This site on a mite or tick (Acari) deoxyuridine 5'-triphosphate nucleotidohydrolase poses a problem of mixed chemistry: exposed nonpolar side chains lie among acidic and basic ones, largely on loops. A binder, here an antibody Fv, must cover the former without leaving the latter buried and unpaired. All structures and outcomes described are computed predictions, and none has been measured.

Target: MEPSKYKLRFKKLDPSAIAPIRMSSLSAGIDLHSKEDTTVPASGRQLIGTGLQLQIPLNCYGRIAPRSGMAWNYFLDVGAGVIDSDYTGEVKVLLFNFGKEDYKVKQGDRIAQLICEKIIYPEIEEMKELKENPKADGRADNGFGSTGR

Starting Fv: VH: DVQLQESGPSLVKPSQTLSLTCSVTGDTIRFGMWSWIRKFPGNRLEYMGYVAEGDKTFYNPSLKSRISITRDTSKNQYYLDLNSVTTEDTATYYCANENFDYWGQGTLVTVSA VL: DIVLTQSPATLSVTPGNSVSLSCRASQSINDLLHWYQQKSHESPRLLIKYAFILLSGIPSRFSGSGSGTDFTLSINSVETEDFGMYFCQQILQLPFTFGGGTKLEIK

This is the structural model for those sequences.
Amino acid sequence: MEPSKYKLRFKKLDPSAIAPIRMSSLSAGIDLHSKEDTTVPASGRQLIGTGLQLQIPLNCYGRIAPRSGMAWNYFLDVGAGVIDSDYTGEVKVLLFNFGKEDYKVKQGDRIAQLICEKIIYPEIEEMKELKENPKADGRADNGFGSTGR
Amino acid sequence: DVQLQESGPSLVKPSQTLSLTCSVTGDTIRFGMWSWIRKFPGNRLEYMGYVAEGDKTFYNPSLKSRISITRDTSKNQYYLDLNSVTTEDTATYYCANENFDYWGQGTLVTVSA
Amino acid sequence: DIVLTQSPATLSVTPGNSVSLSCRASQSINDLLHWYQQKSHESPRLLIKYAFILLSGIPSRFSGSGSGTDFTLSINSVETEDFGMYFCQQILQLPFTFGGGTKLEIK
Repeated sequence: MEPSKYKLRFKKLDPSAIAPIRMSSLSAGIDLHSKEDTTVPASGRQLIGTGLQLQIPLNCYGRIAPRSGMAWNYFLDVGAGVIDSDYTGEVKVLLFNFGKEDYKVKQGDRIAQLICEKIIYPEIEEMKELKENPKADGRADNGFGSTGR
Repeated sequence: DVQLQESGPSLVKPSQTLSLTCSVTGDTIRFGMWSWIRKFPGNRLEYMGYVAEGDKTFYNPSLKSRISITRDTSKNQYYLDLNSVTTEDTATYYCANENFDYWGQGTLVTVSA
Repeated sequence: DIVLTQSPATLSVTPGNSVSLSCRASQSINDLLHWYQQKSHESPRLLIKYAFILLSGIPSRFSGSGSGTDFTLSINSVETEDFGMYFCQQILQLPFTFGGGTKLEIK
């Protein structure tokens, strides 16, 4: 088993916080838990604290994503969800509830997953014209040699 | 609420394949992680593995590739196959959900000639 | 694999007295530990998740504490229905290993 080159470091800001956890060794996301009992109202929203401060690896940002089962079974979605690498506050999860019933959250419930995603930080430059753009990649459309077509 | 129920033979001969079914009601197995655990005589619990969303699996290395866990989302069932069993595989077998807050009742499987 | 060592193996207690059960991990597992009760011929019953969170329906005489490598399940004023086996399980890394158990029995 090779250790990861990257570490997600965390600090509990609140004794009610739960350590983030990767349940499946191949899971893209790291589970985030609610520090508190609360309710996401039907057709409403709730901002839920994790009690965690995170240190996102350099050249990454944290994306808070919904858990598939919560989305399917309970019509829950995550709003916003961009955690910059220099953010030092408590990580919070914004849940929208598109369902007809209130969703009760208990302390320790898994409410979202965090994905650390590598990104680039391009300088922004205005041009009068865009030239030298590569042509659209025609490999997918030009009979690129997949035999299963 | 969520219920899990194991089913399958209670007696299996050595060298055969032990095959069990976990039937789930009150939740869909399409998402999350769905586990098998066994308890040996003498009260030792062993986490065997899971099947999860996307048919991803984990198998405890202690089972040396003898184990297979599969699912049928249309039946809301998942399955354990344990190949080449010996008397040391005699145990009570449990299925459990992702949070381990719901377990089946358990099924005792005896491996005996 | 992360090894969980439970002690004592057997704990005899008179109902009404309080007890503590120990679970020690071979490496830090943060707070990622579950406690179970299992009575004869029953499936394990999750009592406490993440070291200190009591599940709904579990009597308040049960509590959990600890983090890192040393964890404790406490039962204040043991009742007759509390006798049985108690197991800890770590959920930091696969395989999600269990401790060897503590048998709680009447003195």

Binder residues are marked HC (heavy chain) or LC (light chain), and unmarked residues belong to the target. Numbering runs sequentially along each chain. Each mutant is made from, and compared with, the template, the best design so far.

The first mutant, LC p.Asp31Ser/p.Leu32Tyr, alters CDR-L1, where the aspartate pairs with Lys12, touches Ile18 and hydrogen-bonds to the Ala19 backbone, and the leucine covers Ala19 and Ile21. Predicted binding is essentially unchanged, and the template stays. The salt bridge disappears, but LC Tyr32 takes over the backbone bond and LC Asn30 bonds to Lys12, which probably compensates.

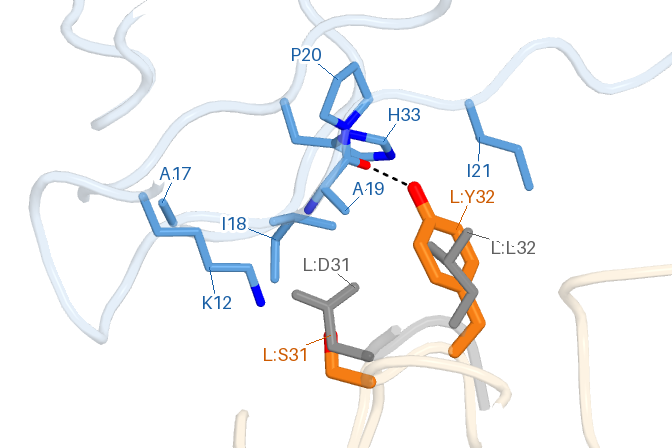
LC p.Asp31Ser/p.Leu32Tyr beside Lys12, Ile18, Ala19 and Ile21, with old side chains gray, new ones orange and target residues blue. In every panel, a dashed line is a polar contact in that particular model; the text counts only contacts that most of the models share.

HC p.Tyr50Phe/LC p.Tyr50Thr/LC p.Phe96Tyr changes, respectively, a hydrogen-bond partner of Ser24, a CDR-L2 ring that lies against Ile18 and Gly108 and bonds to His33, and a contact with Met23. Predicted binding is greatly reduced. No reliable pose emerges, so the lost LC ring is only a suspected cause.

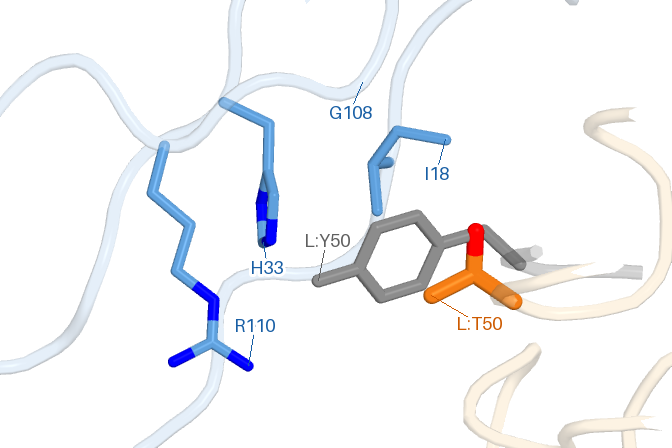
LC p.Tyr50Thr with Ile18, His33, Gly108 and Arg110.

In HC p.Arg30Phe/HC p.Glu98Trp/LC p.Asn30Tyr, the outgoing arginine grazes Trp72, the CDR-H3 glutamate pairs with Arg67 and Arg110, and the asparagine touches Ala19. By the model, this mutant is far less likely to bind. Its placement is uncertain, but exchanging the partner of two arginines for a bulky neutral ring is plausibly costly.

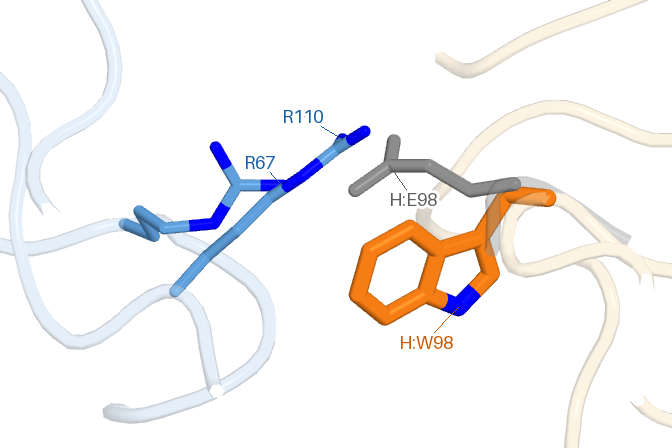
HC p.Glu98Trp beside Arg67 and Arg110.

HC p.Asn99Phe/LC p.Phe52Tyr replaces a CDR-H3 amide bonded to Arg110 and a CDR-L2 ring resting on Ser16 and Ile18. Predicted binding falls sharply. The complex cannot be modelled confidently; either the missing hydrogen bond or the added bulk could be responsible.

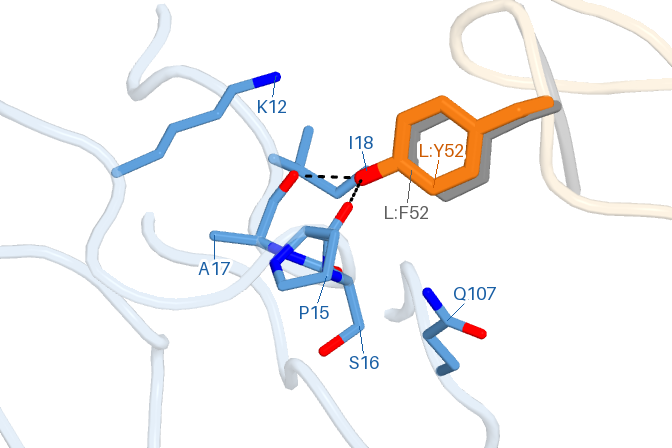
LC p.Phe52Tyr near Pro15, Ser16 and Ile18.

LC p.Leu92Lys/p.Phe96Leu edits CDR-L3, where the leucine brushes Arg22 and the phenylalanine lies against Met23. Predicted binding is improved, and this mutant becomes the template. LC Leu96 keeps the Met23 contact and LC Leu94 joins it, while LC Ile91 eases off Ile21 and LC Lys92 has no stable partner. The smaller side chain may fit better around the methionine, although neither edit is tested alone.

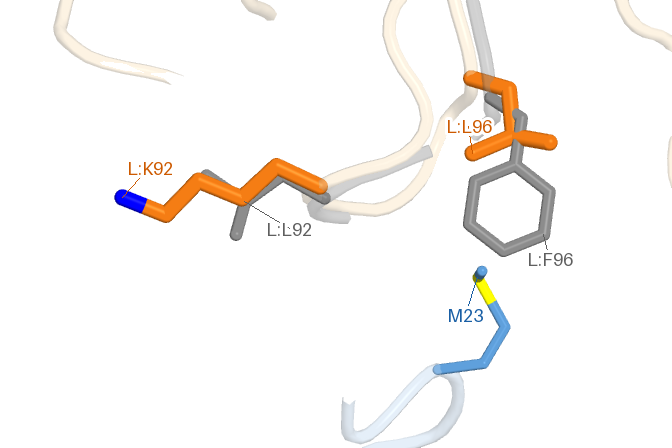
LC p.Leu92Lys/p.Phe96Leu with Met23.

HC p.Asp27Thr/HC p.Glu53Tyr/LC p.Asp31Pro exchanges three acids: the first now only skims Asn73, the second bonds to Ser68, and the third engages Lys12 and the Ala19 backbone. The model finds binding much less likely. Without a dependable pose, lost polar bonds cannot be distinguished from distortion of the loop by proline.

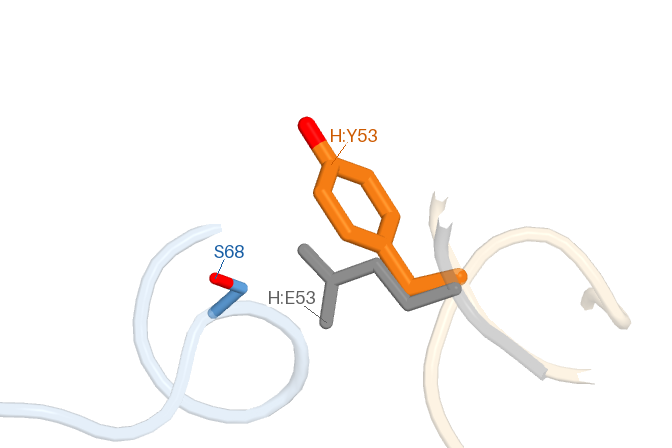
HC p.Glu53Tyr near Ser68, with the mutant laid onto the template's pose.

LC p.Phe52Ile/p.Leu96Lys substitutes the ring on Ser16 and Ile18 and the leucine on Met23. Predicted binding is reduced. LC Ile52 only grazes Pro15, LC Lys96 finds no lasting contact, and LC Leu94 shifts from Met23 to Ser24. Poorer coverage of both nonpolar patches is the likely reason.

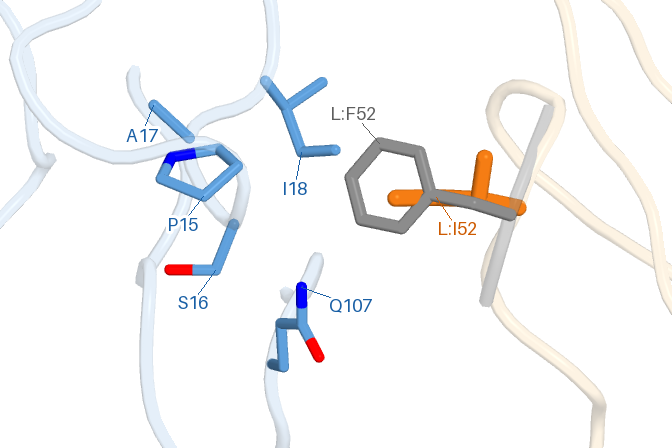
LC p.Phe52Ile beside Pro15, Ser16 and Ile18.

HC p.Thr28Leu/LC p.Asn30Tyr/LC p.Leu54Arg involves a threonine at the edge of Asn73, the CDR-L1 asparagine on Ala19, and a leucine without a regular target partner. The result is more likely to bind, by the model, and all three edits enter the template. LC Tyr30 spans Ala19 and Phe10, whereas HC Leu28 only skims Trp72 and Asn73 and LC Arg54 remains unengaged. The added aromatic contact is a plausible, though not isolated, cause. Its success here also suggests that the HC edits accompanying it earlier caused that mutant's loss.

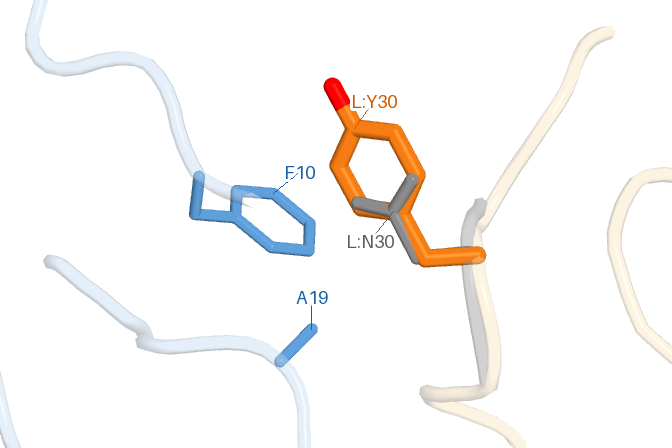
LC p.Asn30Tyr with Phe10 and Ala19.

HC p.Leu28Thr/LC p.Asp31Asn/LC p.Leu32Phe reverts the peripheral leucine, neutralizes the partner of Lys12 and the Ala19 backbone, and enlarges the residue on Ala19 and Ile21. A large reduction in predicted binding follows. LC Phe32 adds contact with Ile18, but LC Asn31 keeps neither polar bond and LC Tyr30 leaves Phe10. Unlike tyrosine in the first mutant, phenylalanine has no hydroxyl to rescue the backbone bond, which may explain the difference.

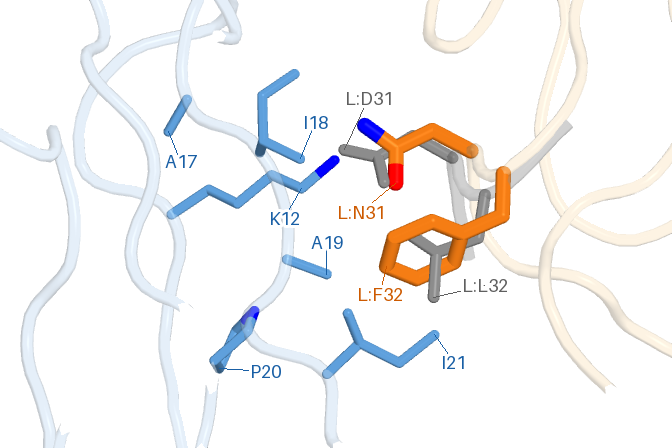
LC p.Asp31Asn/p.Leu32Phe near Lys12, Ile18, Ala19 and Ile21.

HC p.Arg30Leu/HC p.Glu98Asp/LC p.Ile53His changes an unengaged arginine, the glutamate bridging Arg67 and Arg110, and a CDR-L2 isoleucine on Ile18 and Gln107. Modelled binding is much poorer, and no trustworthy pose is found. Aspartate may be too short for the arginines, or histidine too polar for Ile18.

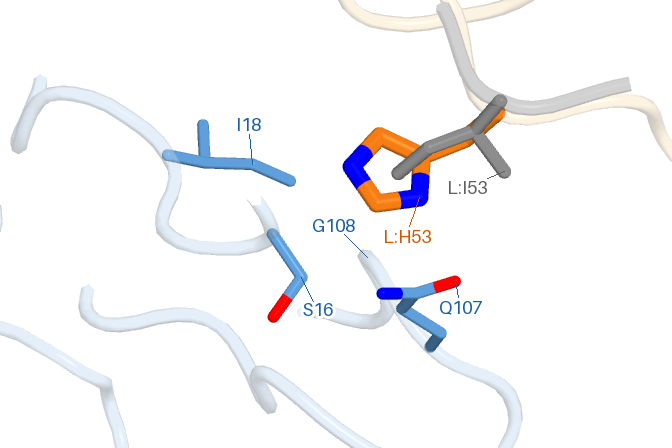
LC p.Ile53His with Ser16, Ile18, Gln107 and Gly108.

In HC p.Asp27Tyr/HC p.Arg30Asn/LC p.Leu96His, the old residues respectively graze Asn73, make no consistent contact and cover Met23. The mutant is less likely to bind, by the model. HC Tyr27 settles against Asn73 and HC Met33 reaches Met23, but LC His96 and LC Leu94 both fail to cover that methionine, which probably outweighs the gains.

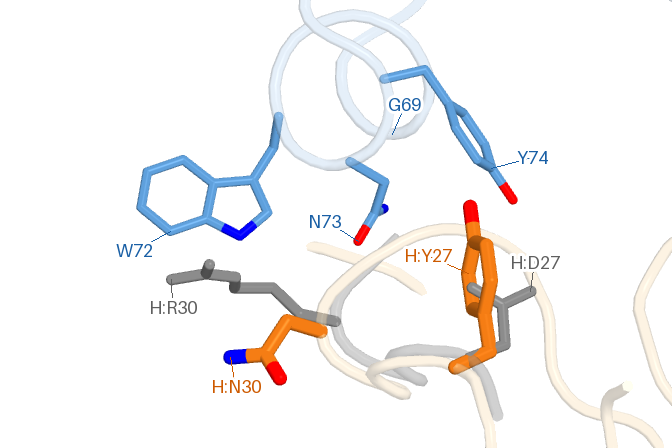
HC p.Asp27Tyr/p.Arg30Asn near Gly69, Trp72 and Asn73.

HC p.Met33Val/HC p.Lys56Thr/LC p.Leu94Ala shortens a marginal neighbour of Met23, an unengaged CDR-H2 lysine and a leucine lying on Met23. Predicted binding is about the same, and the edits are not kept. LC Ala94 scarcely reaches Met23, but HC Tyr50 now contacts it, perhaps making up the difference.

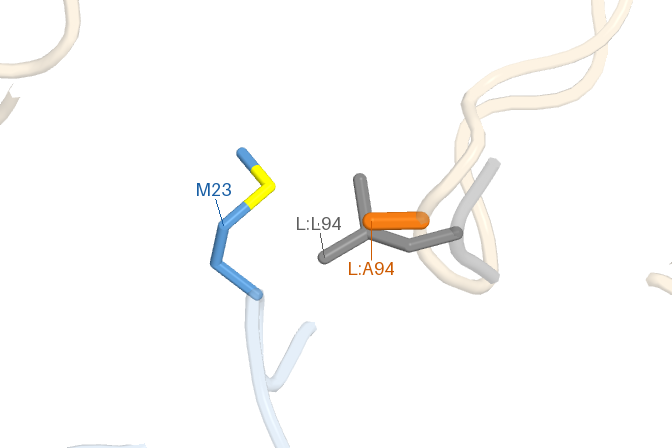
LC p.Leu94Ala beside Met23.

HC p.Met33Val/LC p.Asp31Glu/LC p.Tyr50Arg repeats the edit near Met23, lengthens the acid at Lys12 and replaces the ring on Ile18, His33 and Gly108. Predicted binding is strongly reduced. LC Glu31 preserves both polar bonds. LC Arg50 still bonds to His33 but loses Gly108 and sits close to Arg110, while LC Leu32 and LC Ile53 lose Ile21 and Ile18, respectively. Charge repulsion and loosened packing are likely contributors.

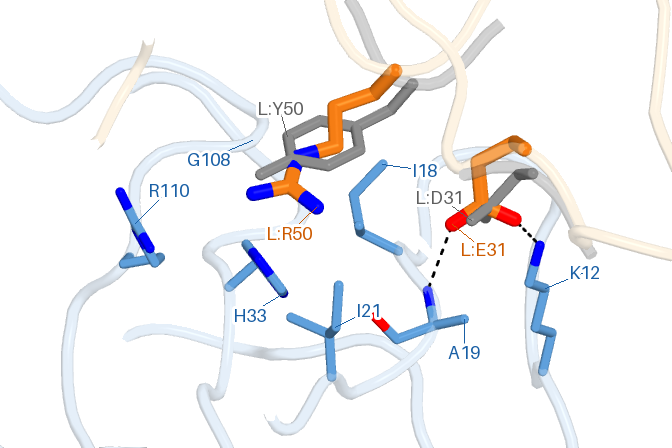
LC p.Asp31Glu/p.Tyr50Arg with Lys12, Ile18, His33 and Arg110.

LC p.Tyr30Asp/p.Lys92Leu replaces the ring on Phe10 and Ala19 and reverts the partnerless CDR-L3 lysine. Binding becomes less likely in the model. LC Asp30 touches only Ala19, and LC Leu92 again brushes Arg22. This fits a useful role for the Phe10 contact, although the reversion may also matter.

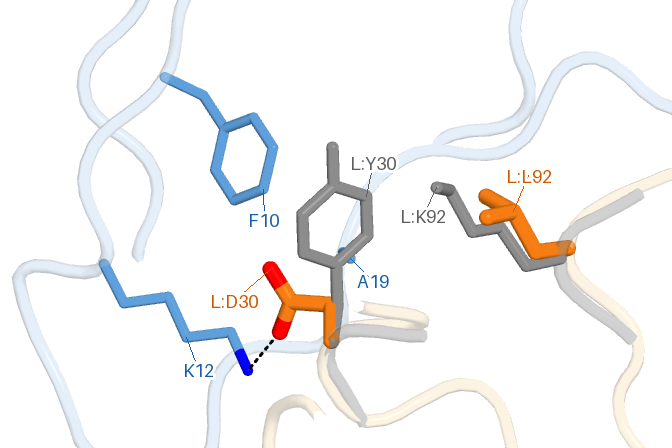
LC p.Tyr30Asp/p.Lys92Leu with Phe10, Lys12 and Ala19.

HC p.Phe31Leu/LC p.Tyr50Phe/LC p.Leu96Phe alters the CDR-H1 ring on the helical residues Ser68, Gly69 and Trp72, the tyrosine bonded to His33, and the leucine on Met23. Predicted binding declines. HC Leu31 meets Gly69 and Asn73 instead, LC Phe50 keeps its packing without the hydrogen bond, and LC Phe96 still touches Met23. LC Lys49 also loses its salt bridge to Asp109, and LC Phe52 leaves Ile18, so several losses may add up.

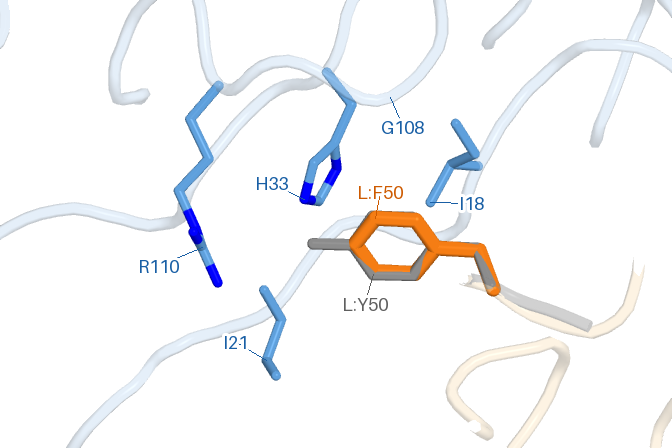
LC p.Tyr50Phe near Ile18, His33 and Gly108.

HC p.Arg30Asp/LC p.Ile91Phe reverses a charge that has no steady partner and enlarges a CDR-L3 residue just within reach of Ile21 and Met23. Predicted binding is reduced. LC Phe91 now rests on both residues, so the contacts do not explain the result.

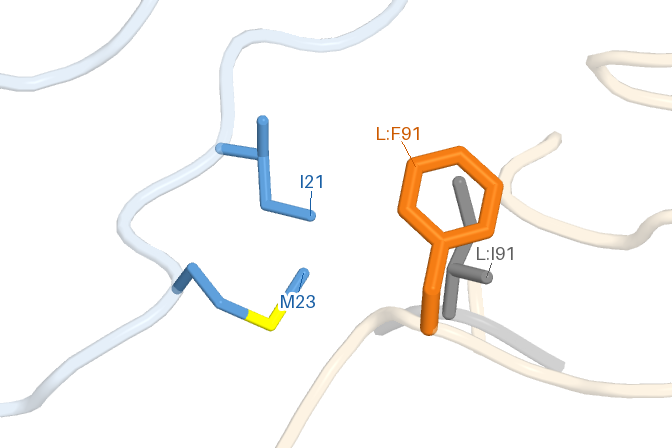
LC p.Ile91Phe beside Ile21 and Met23.

The best design overall is the template carrying HC p.Thr28Leu and LC p.Asn30Tyr/p.Leu54Arg/p.Leu92Lys/p.Phe96Leu. By the model it is far more likely to bind than the starting Fv, and its interface is predicted with moderate confidence.

Final Fv: VH: DVQLQESGPSLVKPSQTLSLTCSVTGDLIRFGMWSWIRKFPGNRLEYMGYVAEGDKTFYNPSLKSRISITRDTSKNQYYLDLNSVTTEDTATYYCANENFDYWGQGTLVTVSA VL: DIVLTQSPATLSVTPGNSVSLSCRASQSIYDLLHWYQQKSHESPRLLIKYAFIRLSGIPSRFSGSGSGTDFTLSINSVETEDFGMYFCQQIKQLPLTFGGGTKLEIK

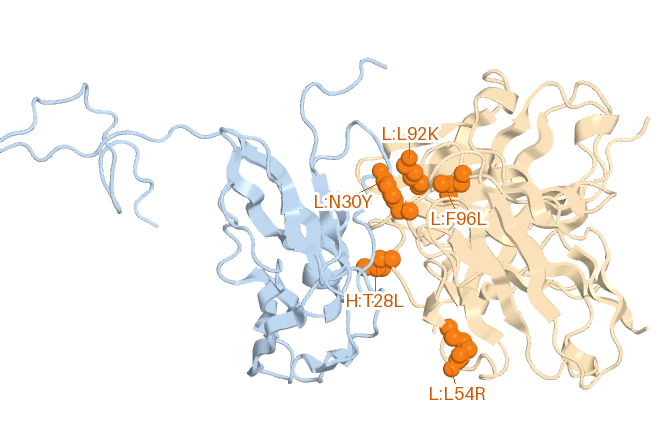
The whole final complex, with the target pale blue, the binder pale orange and side chains that differ from the start as orange spheres.

The predictions favor nonpolar coverage from the LC: tyrosine at LC 30 for Phe10, leucine at LC 32 for Ala19 and Ile21, LC Tyr50, LC Phe52 and LC Ile53 around Ile18, and leucine at LC 96 for Met23. LC 94 appears more tolerant. From the HC, a ring at position 31 covers the helix bearing Trp72.

The favored polar partners are HC Glu98 for Arg67 and Arg110, despite the target's nearby Asp31, along with HC Glu53 for Ser68, LC Lys49 for Asp109 and the LC Tyr50 hydroxyl for His33. LC Asp31 serves Lys12 and the Ala19 backbone, and seems dispensable only when its neighbours take over those roles. Because edits always come in groups, these assignments remain inferences. With that limit, the predictions argue against polar or charged residues at LC 96, a positive charge near Arg110, removing interface rings, and disturbing HC Glu98 or HC Asn99. Added bulk and extra contact do not by themselves ensure better predicted binding.